# Substitutions in a minibinder against a Microbacterium DUF2017 protein

The target was a DUF2017 family protein from Microbacterium.

Target sequence: MTAPLILTVATIEGAQLLRIVDDVLALIAEPDPNDPAIARLTPNPYPDDEGAAAAFAAATRDDVTDRRVLDARTVRSALSAFDPEAPFTPEQARELREVTIQRSDIDSWLRTLTAIRLVIATRLGLTVEEPVASGEAMAVYDWLGYRLELLIESADDIGA

Starting minibinder: MSEREEESEEFKEKLRKLIELLKKRGPKSLSAVITVMELFFQGIDLLSDEVADEIFEEIIDIFEEVIESDKEDAFIIEDFELIVRWYERKRRRR

Structure prediction before any mutation:
């Protein structure tokens, strides 16, 4: 028997994360070919070599996409108590809530949060020369990085 | 051959083909190596510890080669390193 992890977040943080997870699920389900984030989630690493591109896509495309959906649904299920559309008073928004993460789901969380950060970084245009931006999206990107670090640290401590 | 053993062999063969492709044609971007690492991580429980360690080391060797030549995606290396840390912790517990 293994103890689950507890993620403590403000109500507004949980609602925002749930909204982001739903956005990623929608993105995968109805991909916009002009969205560079889709290119990052389902890469074509050999644009100048049609044979290698086809071989890579054949080996990865369905498995990676199907797994991202399953992983995101697992994360979404853990967040189901939040309401992404609810208005909040400032006091309600700051109220702390506990999210239970089963140990068997940790890998799904790691892959989902990493995929979200990749989408945000792509849309912000982050590069080696411009590794930081300002604004709300950058704050979300940094917050997710912090949560990833805490998740791994927590899993290490309890032997996950 | 059981269904579990058949699934394991199919997954191994897929990974070997992807690694061979990366080695032979050279990875053109960090995203290719990351995708293969993510696929490996998705199915790691289908692999024996010995096979998983072998494949992991092959992927890491390719990753190190790519990061020396493709610096444009360096900011996502932080997330990749978190996954590597998680894998290394997982294998030390076995």
């Amino acid at each position: 028997m293994t103890a689950p992890l507890i993620l403590t977040v403000a109500t507004i943080e949980g609602a925002q994360l749930l909204r982001i997870v739903d956005d990623v699920l929608a993105l995968i389900a109805e991909p916009d070919p002009n969205d560079p984030a889709i290119a990052r989630l389902t890469p074509n690493p050999y644009p100048d070599d049609e044979g290698a591109a086809a071989a890579f896509a054949a080996a990865t495309r369905d498995d990676v996409t199907d797994r991202r959906v399953l992983d995101a649904r697992t994360v979404r299920s853990a967040l189901s108590a939040f309401d992404p559309e609810a208005p909040f008073t400032p006091e309600q928004a700051r109220e702390l809530r506990e999210v239970t993460i089963q140990r068997s789901d940790i890998d799904s969380w790691l892959r989902t949060l990493t995929a979200i950060r990749l989408v945000i970084a792509t849309r912000l245009g982050l590069t080696v020369e411009e590794p930081v931006a300002s604004g709300e999206a950058m704050a979300v990107y940094d917050w997710l990085g912090y949560r990833l670090e805490l998740l791994i640290e927590s899993a290490d401590d309890i032997g996950a | 051959m059981s269904e579990r053993e058949e699934e394991s062999e199919e997954f191994k063969e897929k990974l070997r083909k992807l690694i061979e492709l990366l080695k032979k044609r050279g990875p053109k971007s960090l995203s290719a190596v990351i995708t293969v690492m993510e696929l490996f991580f998705q199915g790691i429980d289908l692999l024996s510890d010995e096979v998983a360690d072998e494949i992991f080391e092959e992927i890491i060797d390719i990753f190190e080669e790519v990061i020396e030549s493709d610096k444009e995606d360096a900011f996502i290396i932080e997330d990749f390193e978190l996954i590597v840390r998680w894998y290394e912790r997982k294998r030390r517990r076995r």

All structures and binding changes were predicted by computation, and none was confirmed by measurement.

## 1. F41Y and F75Y

Binder Phe41, in helix 2, lay against target Asp107, Leu110 and Arg111, while Phe75, in helix 4, met target Ala121, Leu126 and Thr127. In this binder, F41Y with F75Y was predicted not to alter binding, so the starting sequence remained the baseline.

Tyr41 only grazed target Arg111. Tyr75 touched target Leu126, Pro131 and Tyr141 and hydrogen-bonded to the Pro131 backbone. Gains at one ring may have offset losses at the other.

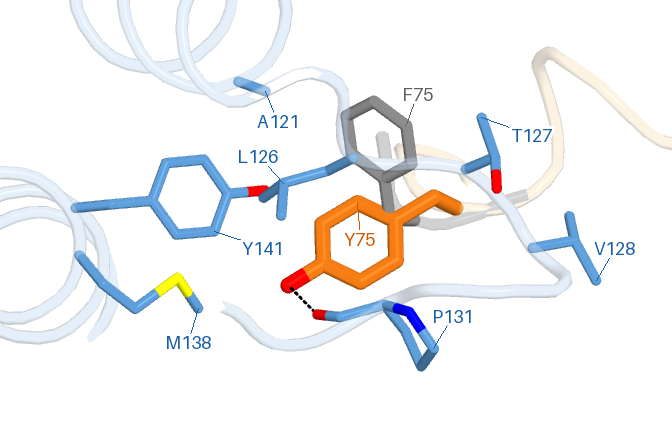
F75Y, with the old side chain in gray, the new one in orange, and target residues including Leu126, Pro131 and Tyr141 in blue. Each close-up shows one of several predicted models, with close polar atoms joined by dashes; a bond that most other predictions lack is treated as absent in the text.

## 2. D73G

Asp73, in the binder loop before helix 4, formed a salt bridge with target Arg40. If D73G was introduced, binding was expected to stay about the same, and the baseline was kept.

Gly73 made no lasting contact, but neighboring binder Glu72 paired with target Arg40, probably standing in for the missing carboxylate.

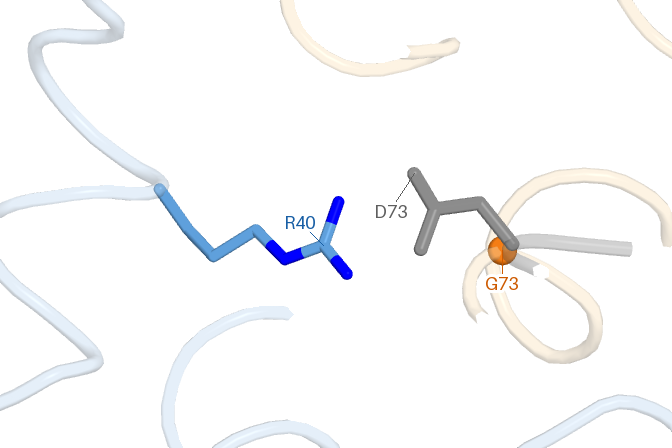
D73G beside target Arg40.

## 3. Q42A

Gln42, in binder helix 2, rested against target Arg67 and Arg111. Introducing Q42A gave no real shift in predicted binding, and it was not carried forward.

Alanine still reached target Arg67 but fell short of Arg111, suggesting that the glutamine amide had contributed little.

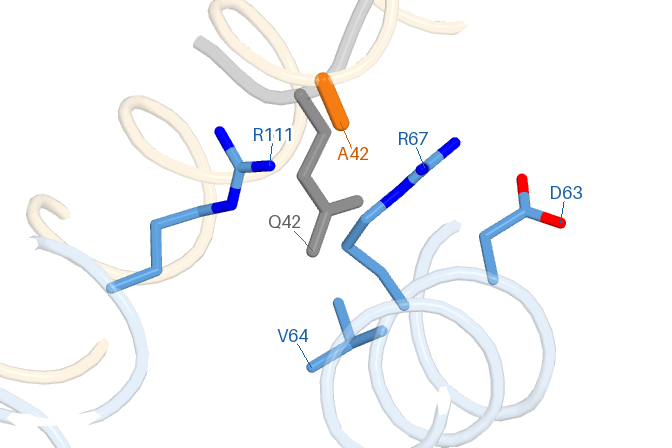
Q42A with target Asp63, Val64, Arg67 and Arg111.

## 4. A32Y, R85H and K90R

Binder Ala32, in helix 2, sat against target Pro45 and Phe56. In helix 4, Arg85 formed a salt bridge with target Glu149, and Lys90 with target Asp107. With A32Y, R85H and K90R on the binder, predicted binding was far down against the baseline, and all three were dropped.

The binder could no longer be placed reliably on the target, so its contacts offered no explanation. A tyrosine ring may have been too large for the space that held alanine's methyl group, but the helix 4 substitutions could also have been responsible.

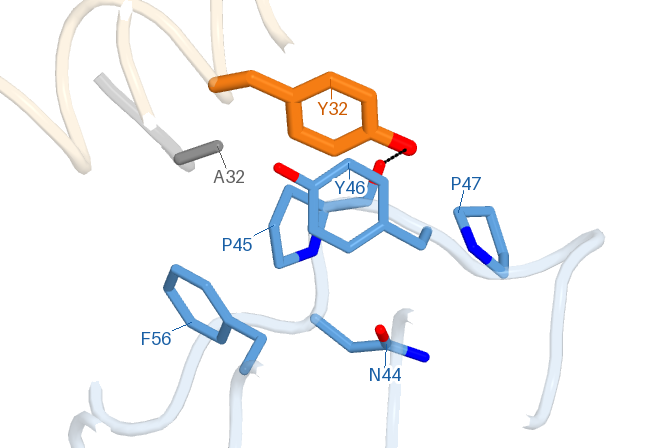
A32Y with target Pro45, Tyr46 and Phe56.

## 5. A74I and R89V

In binder helix 4, Ala74 touched target Val128, and Arg89 lay along target Asp156 in a salt bridge. The binder with A74I and R89V was expected to bind more avidly than the baseline, and it became the new baseline.

Ile74 only brushed target Val128. Val89 settled against target Ala155 and Asp156, while binder Arg92 took over the salt bridge. Elsewhere, binder Phe41 lost contact with target Arg111, and binder Arg93 came near the like-charged target Arg103. Compact packing with the charge pair preserved might explain the gain, although neither substitution was tested alone.

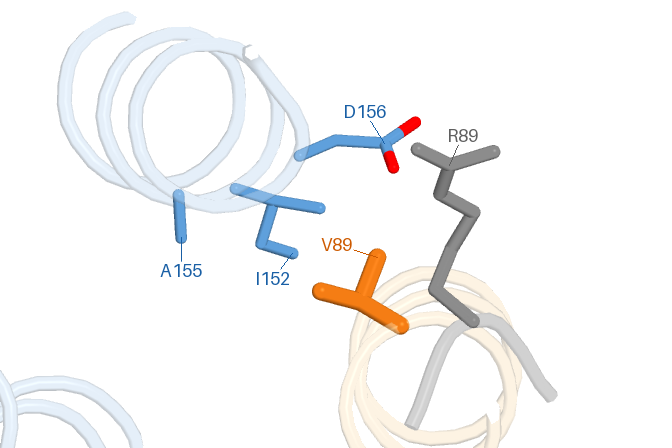
R89V with target Ile152, Ala155 and Asp156.

## 6. Q42I

In this baseline, binder Gln42 of helix 2 leaned only on target Arg67. The binder bearing Q42I outperformed the baseline in predicted binding, and the substitution was adopted.

Ile42 kept the contact with target Arg67 and added Val64. The branched hydrocarbon probably suited the valine and the aliphatic stem of the arginine, covering surface that alanine had been too short to reach in design 3.

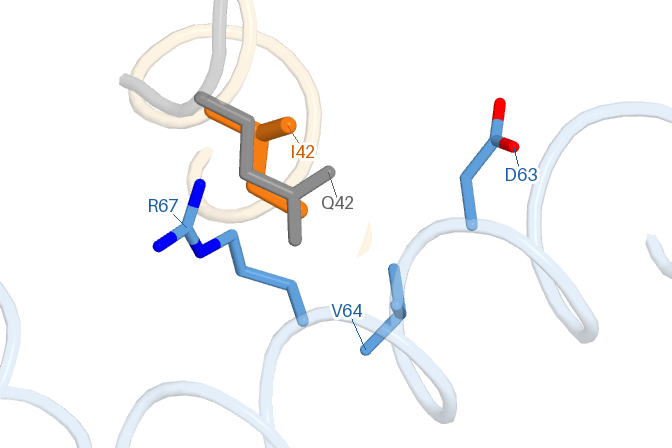
Q42I with target Asp63, Val64 and Arg67.

## 7. G26P

Gly26, in the binder loop between helices 1 and 2, made only glancing contact with target Tyr46. In this binder, G26P boosted predicted binding and joined the baseline.

Proline itself hardly touched the target either, but its binder neighbors engaged. Arg25 gained a backbone hydrogen bond to target Tyr46, Pro27 rested on that tyrosine, and the Lys28 backbone bonded to the backbone of target Pro45. Farther away, binder Leu39 lost contact with target Asp63. Proline restricts a backbone that glycine leaves flexible, so it likely held the loop in a shape that matched the target's loop.

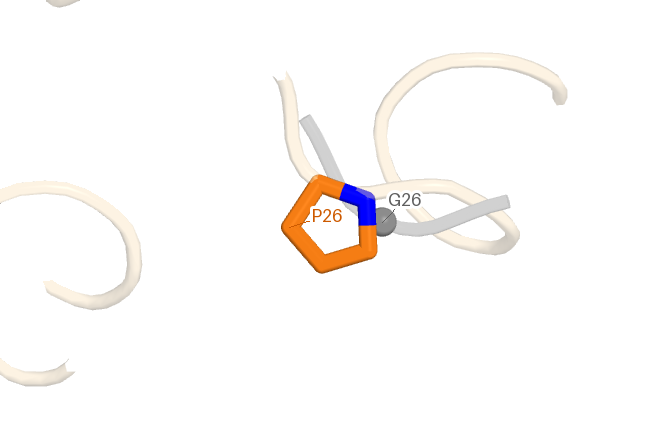
G26P, with no target residue near enough to be drawn.

## 8. I76T

Ile76, in binder helix 4, made a nonpolar contact with target Leu118. If I76T was introduced, computed binding stayed about the same, so isoleucine was retained.

The smaller, more polar threonine left target Leu118 and only skimmed Arg40. The lost contact was apparently dispensable.

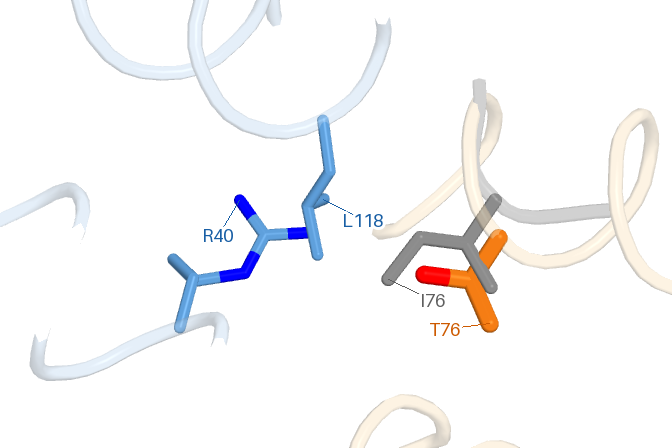
I76T with target Arg40 and Leu118.

## 9. L18N

Leu18, in binder helix 1, lay against target Phe56 and Ala59. Introducing L18N brought a decline in predicted binding, and the substitution was discarded.

Asn18 made only marginal contact with target Phe56, Ala59 and Thr60. An amide is costly to take out of water without a hydrogen-bond partner, and it probably covered this largely nonpolar patch less well than leucine.

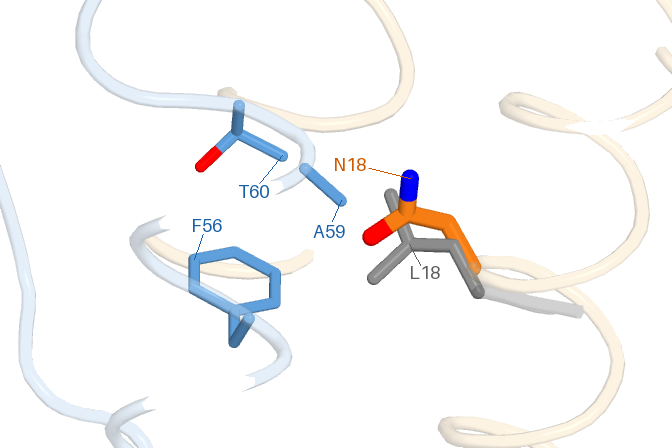
L18N with target Phe56, Ala59 and Thr60.

## 10. P27V and F75W

Binder Pro27, in the loop after helix 1, touched target Pro45 and Tyr46, while Phe75 of helix 4 now met target Leu126 and Tyr141. With P27V and F75W on the binder, modelled binding was flat against the baseline, and neither was kept.

Val27 retained proline's partners, although binder Lys28 lost its backbone bond to target Pro45. Trp75 rested on target Leu126 alone. Both replacements were hydrophobic, which may have preserved enough of the packing.

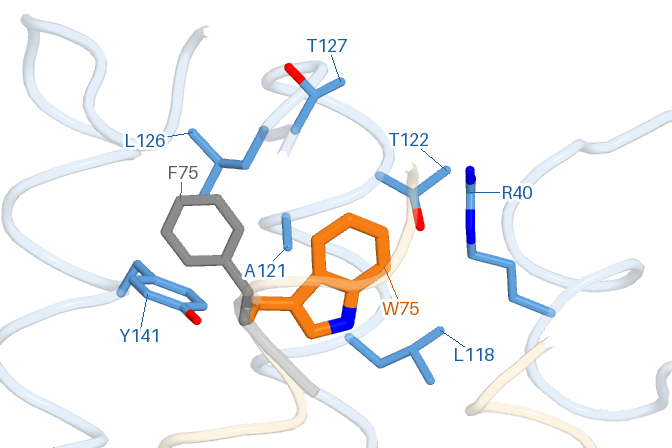
F75W with target residues including Ala121, Leu126 and Tyr141.

## 11. R25K, S31Y and R93H

Binder Arg25, in the loop after helix 1, had a backbone hydrogen bond to target Tyr46 and a salt bridge with Asp49. Binder Ser31, in helix 2, scarcely reached target Arg40 and Pro43, and binder Arg93, in helix 4, only grazed target Ala155. The binder with R25K, S31Y and R93H was predicted to bind more avidly than the baseline, and all three were carried forward.

Lys25 reproduced arginine's contacts. Tyr31 hydrogen-bonded to target Arg40 and spread across Arg40, Pro43 and Leu118, while binder Ile76 came away from that leucine. His93 lay against target Gly159 and Ala160, with hydrogen bonds to the Asp156 side chain and the backbones of Asp156 and Gly159. The two rings, each combining packing with hydrogen bonding, seemed the likelier contributors, but their effects were not separated.

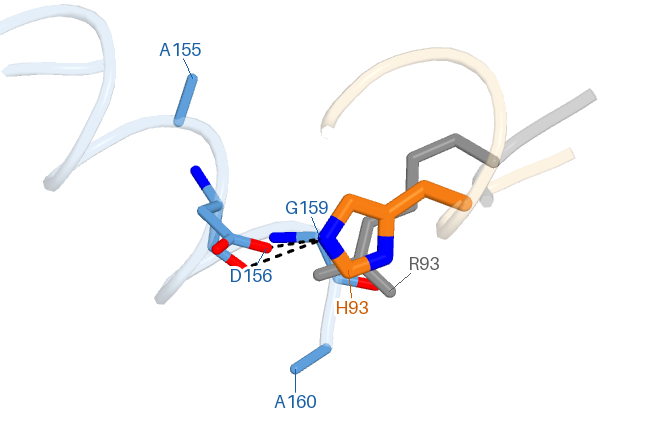
R93H with target Ala155, Asp156, Gly159 and Ala160.

## 12. W86L

Trp86, in binder helix 4, contacted target Ile106, Asp107, Leu110, Ile152 and Ala155 and hydrogen-bonded to Asp107. The binder bearing W86L performed like the baseline in the prediction, and tryptophan stayed.

Leu86 kept only target Leu110. At the other end of the helix, binder Ile74 gained target Leu126 and Thr127, and binder Phe75 gained target Arg117, which lost its salt bridge to binder Asp79. A small repositioning may have compensated, though the contacts did not fully explain the tolerance.

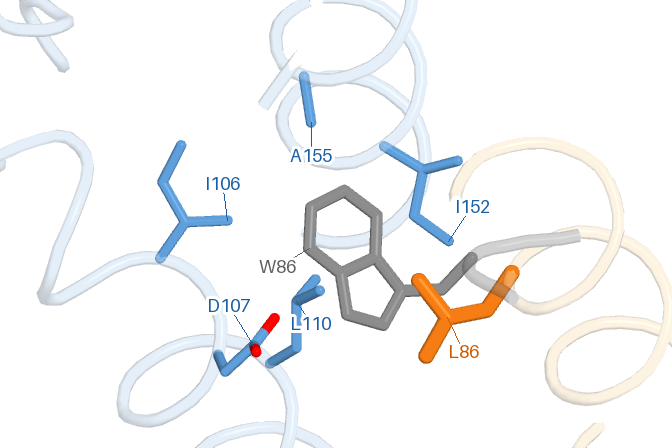
W86L with target Ile106, Asp107, Leu110, Ile152 and Ala155.

## 13. D79A and W86R

In binder helix 4, Asp79 formed a salt bridge with target Arg117, and Trp86 spanned the target helices carrying Leu110 and Ile152. In this binder, D79A with W86R left predicted binding essentially unaltered, and the baseline stood.

Ala79 had no stable partner. Arg86 formed a salt bridge with target Asp107, touched Leu110 and hydrogen-bonded to the Ala160 backbone. These interactions, along with added packing by binder Ile74 and Phe75, may have balanced the losses.

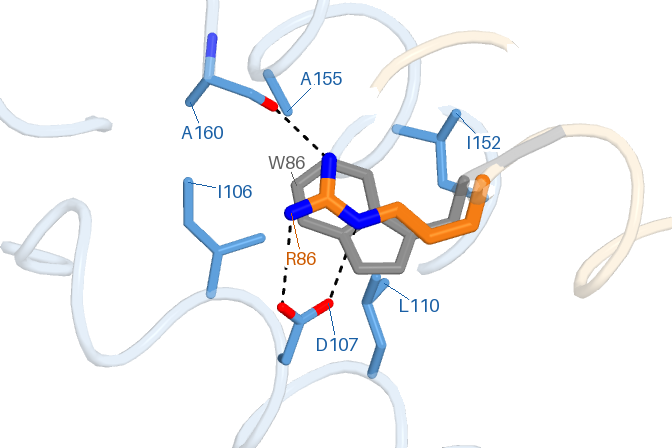
W86R with target residues including Asp107, Leu110 and Ala160.

## 14. I42R

Ile42, in binder helix 2, covered target Val64 and Arg67. If I42R was introduced, binding was expected to remain about the same, so isoleucine was kept.

Arg42 lay along target Arg67 and Arg111, formed a salt bridge with Asp71 and hydrogen-bonded to the Asp63 backbone. Those polar gains were plausibly offset by losing target Val64 and approaching the positive charge of Arg111. Binder Tyr31 also lost its hydrogen bond to target Arg40.

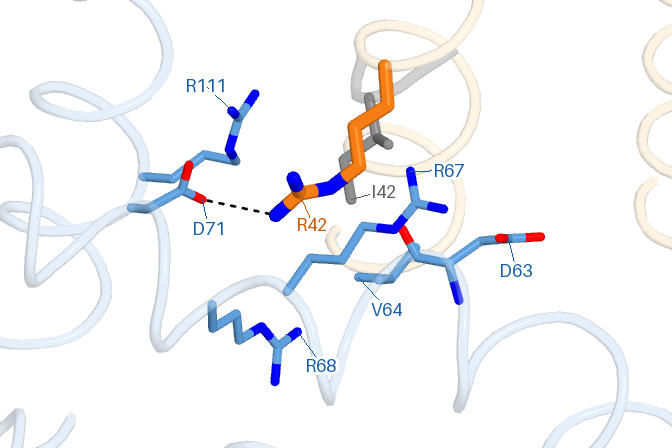
I42R with target residues including Asp63, Arg67, Asp71 and Arg111.

## 15. E68K

Glu68, in binder helix 3, had no persistent contact with the target. Introducing E68K produced no shift in computed binding, and it was not adopted.

Lysine found no partner either, so the charge reversal probably lay too far from the interface to matter.

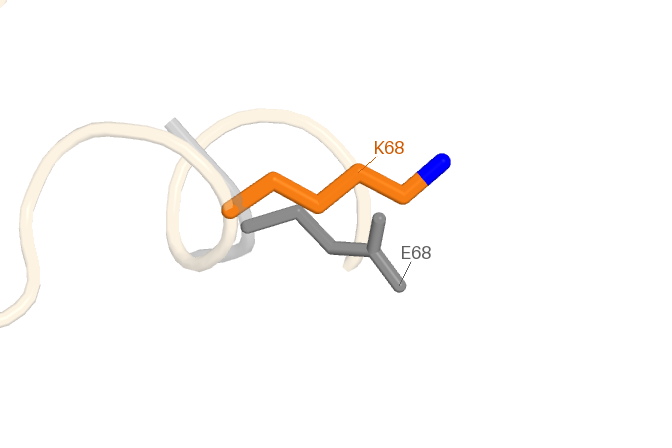
E68K, with no target residue within drawing range.

## 16. F75W

Phe75, in binder helix 4, now sat on target Ala121 and Leu126. With F75W alone on the binder, predicted binding was level with the baseline, which was retained.

Trp75 kept target Ala121 and traded Leu126 for Tyr141. Together with designs 1 and 10, this suggested a surface that accepted different aromatic rings without rewarding extra size.

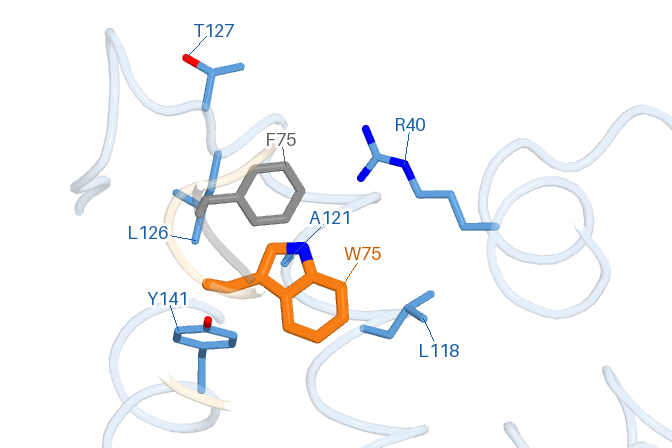
F75W with target residues including Leu118, Ala121, Leu126 and Tyr141.

## 17. L21K

Leu21, in binder helix 1, rested on target Tyr46. The binder with L21K was expected to bind about as avidly as the baseline, and leucine remained.

Lys21 only brushed target Tyr46 and Ala55, and binder Pro27 slipped off that tyrosine. Position 21 probably lay at the rim of the interface, where a charged tip could stay in water.

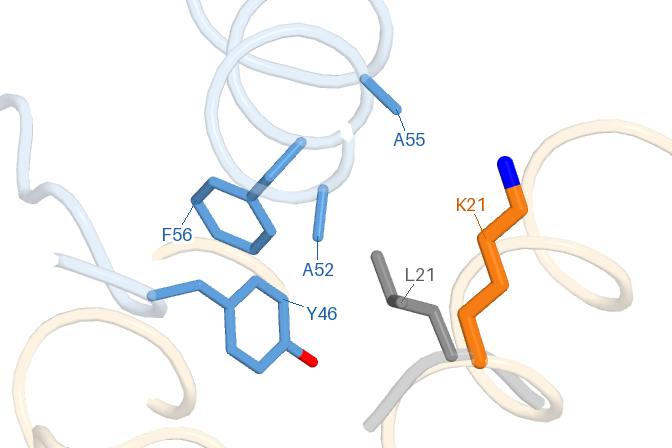
L21K with target Tyr46, Ala52, Ala55 and Phe56.

## The final design and what the predictions favored

Design 11 was the best overall. It carried R25K, G26P, S31Y, Q42I, A74I, R89V and R93H, and it was predicted to bind far better than the starting minibinder, through a confidently modelled interface.

Final sequence: MSEREEESEEFKEKLRKLIELLKKKPPKSLYAVITVMELFFIGIDLLSDEVADEIFEEIIDIFEEVIESDKEDIFIIEDFELIVRWYEVKRRHR

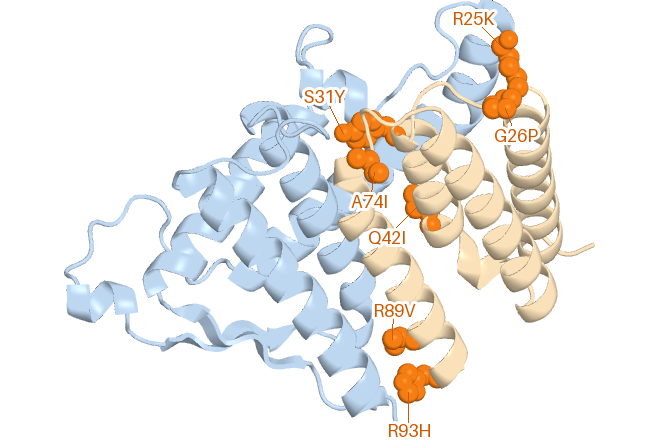
The whole final complex, with the target in pale blue, the binder in pale orange and the side chains that differ from the start as orange spheres.

The predictions favored largely nonpolar cover over the patch around target Phe56, supplied by binder Leu18, Leu22, Ala32, Thr35 and Val36. Beside it, they favored proline at binder position 26, in a loop that offered backbone hydrogen bonds to target Pro45 and Tyr46 and a positive side chain at 25 to target Asp49. At binder position 42, isoleucine against target Val64 and Arg67 improved on glutamine, and arginine matched isoleucine with more polar contacts. Hydrogen-bonding rings at binder positions 31 and 93, and valine at 89, were favored as parts of combined substitutions.

Along helix 4, the best binder set hydrophobic Phe75, Leu82 and Trp86 against nonpolar target surface. Complementary charges flanked them: binder Glu78 and Asp79 for target Arg117, binder Lys90 for target Asp107, and binder Arg92 for target Asp156. This side was forgiving, as position 75 accepted other aromatics and position 86 accepted leucine or, alongside D79A, arginine. The substitutions tried at binder positions 21, 68, 73 and 76 made little difference.

The predictions argued against a short polar side chain such as asparagine at binder position 18, and strongly against combining A32Y, R85H and K90R. Keeping position 32 small was the cautious reading of that result, although its role was never isolated.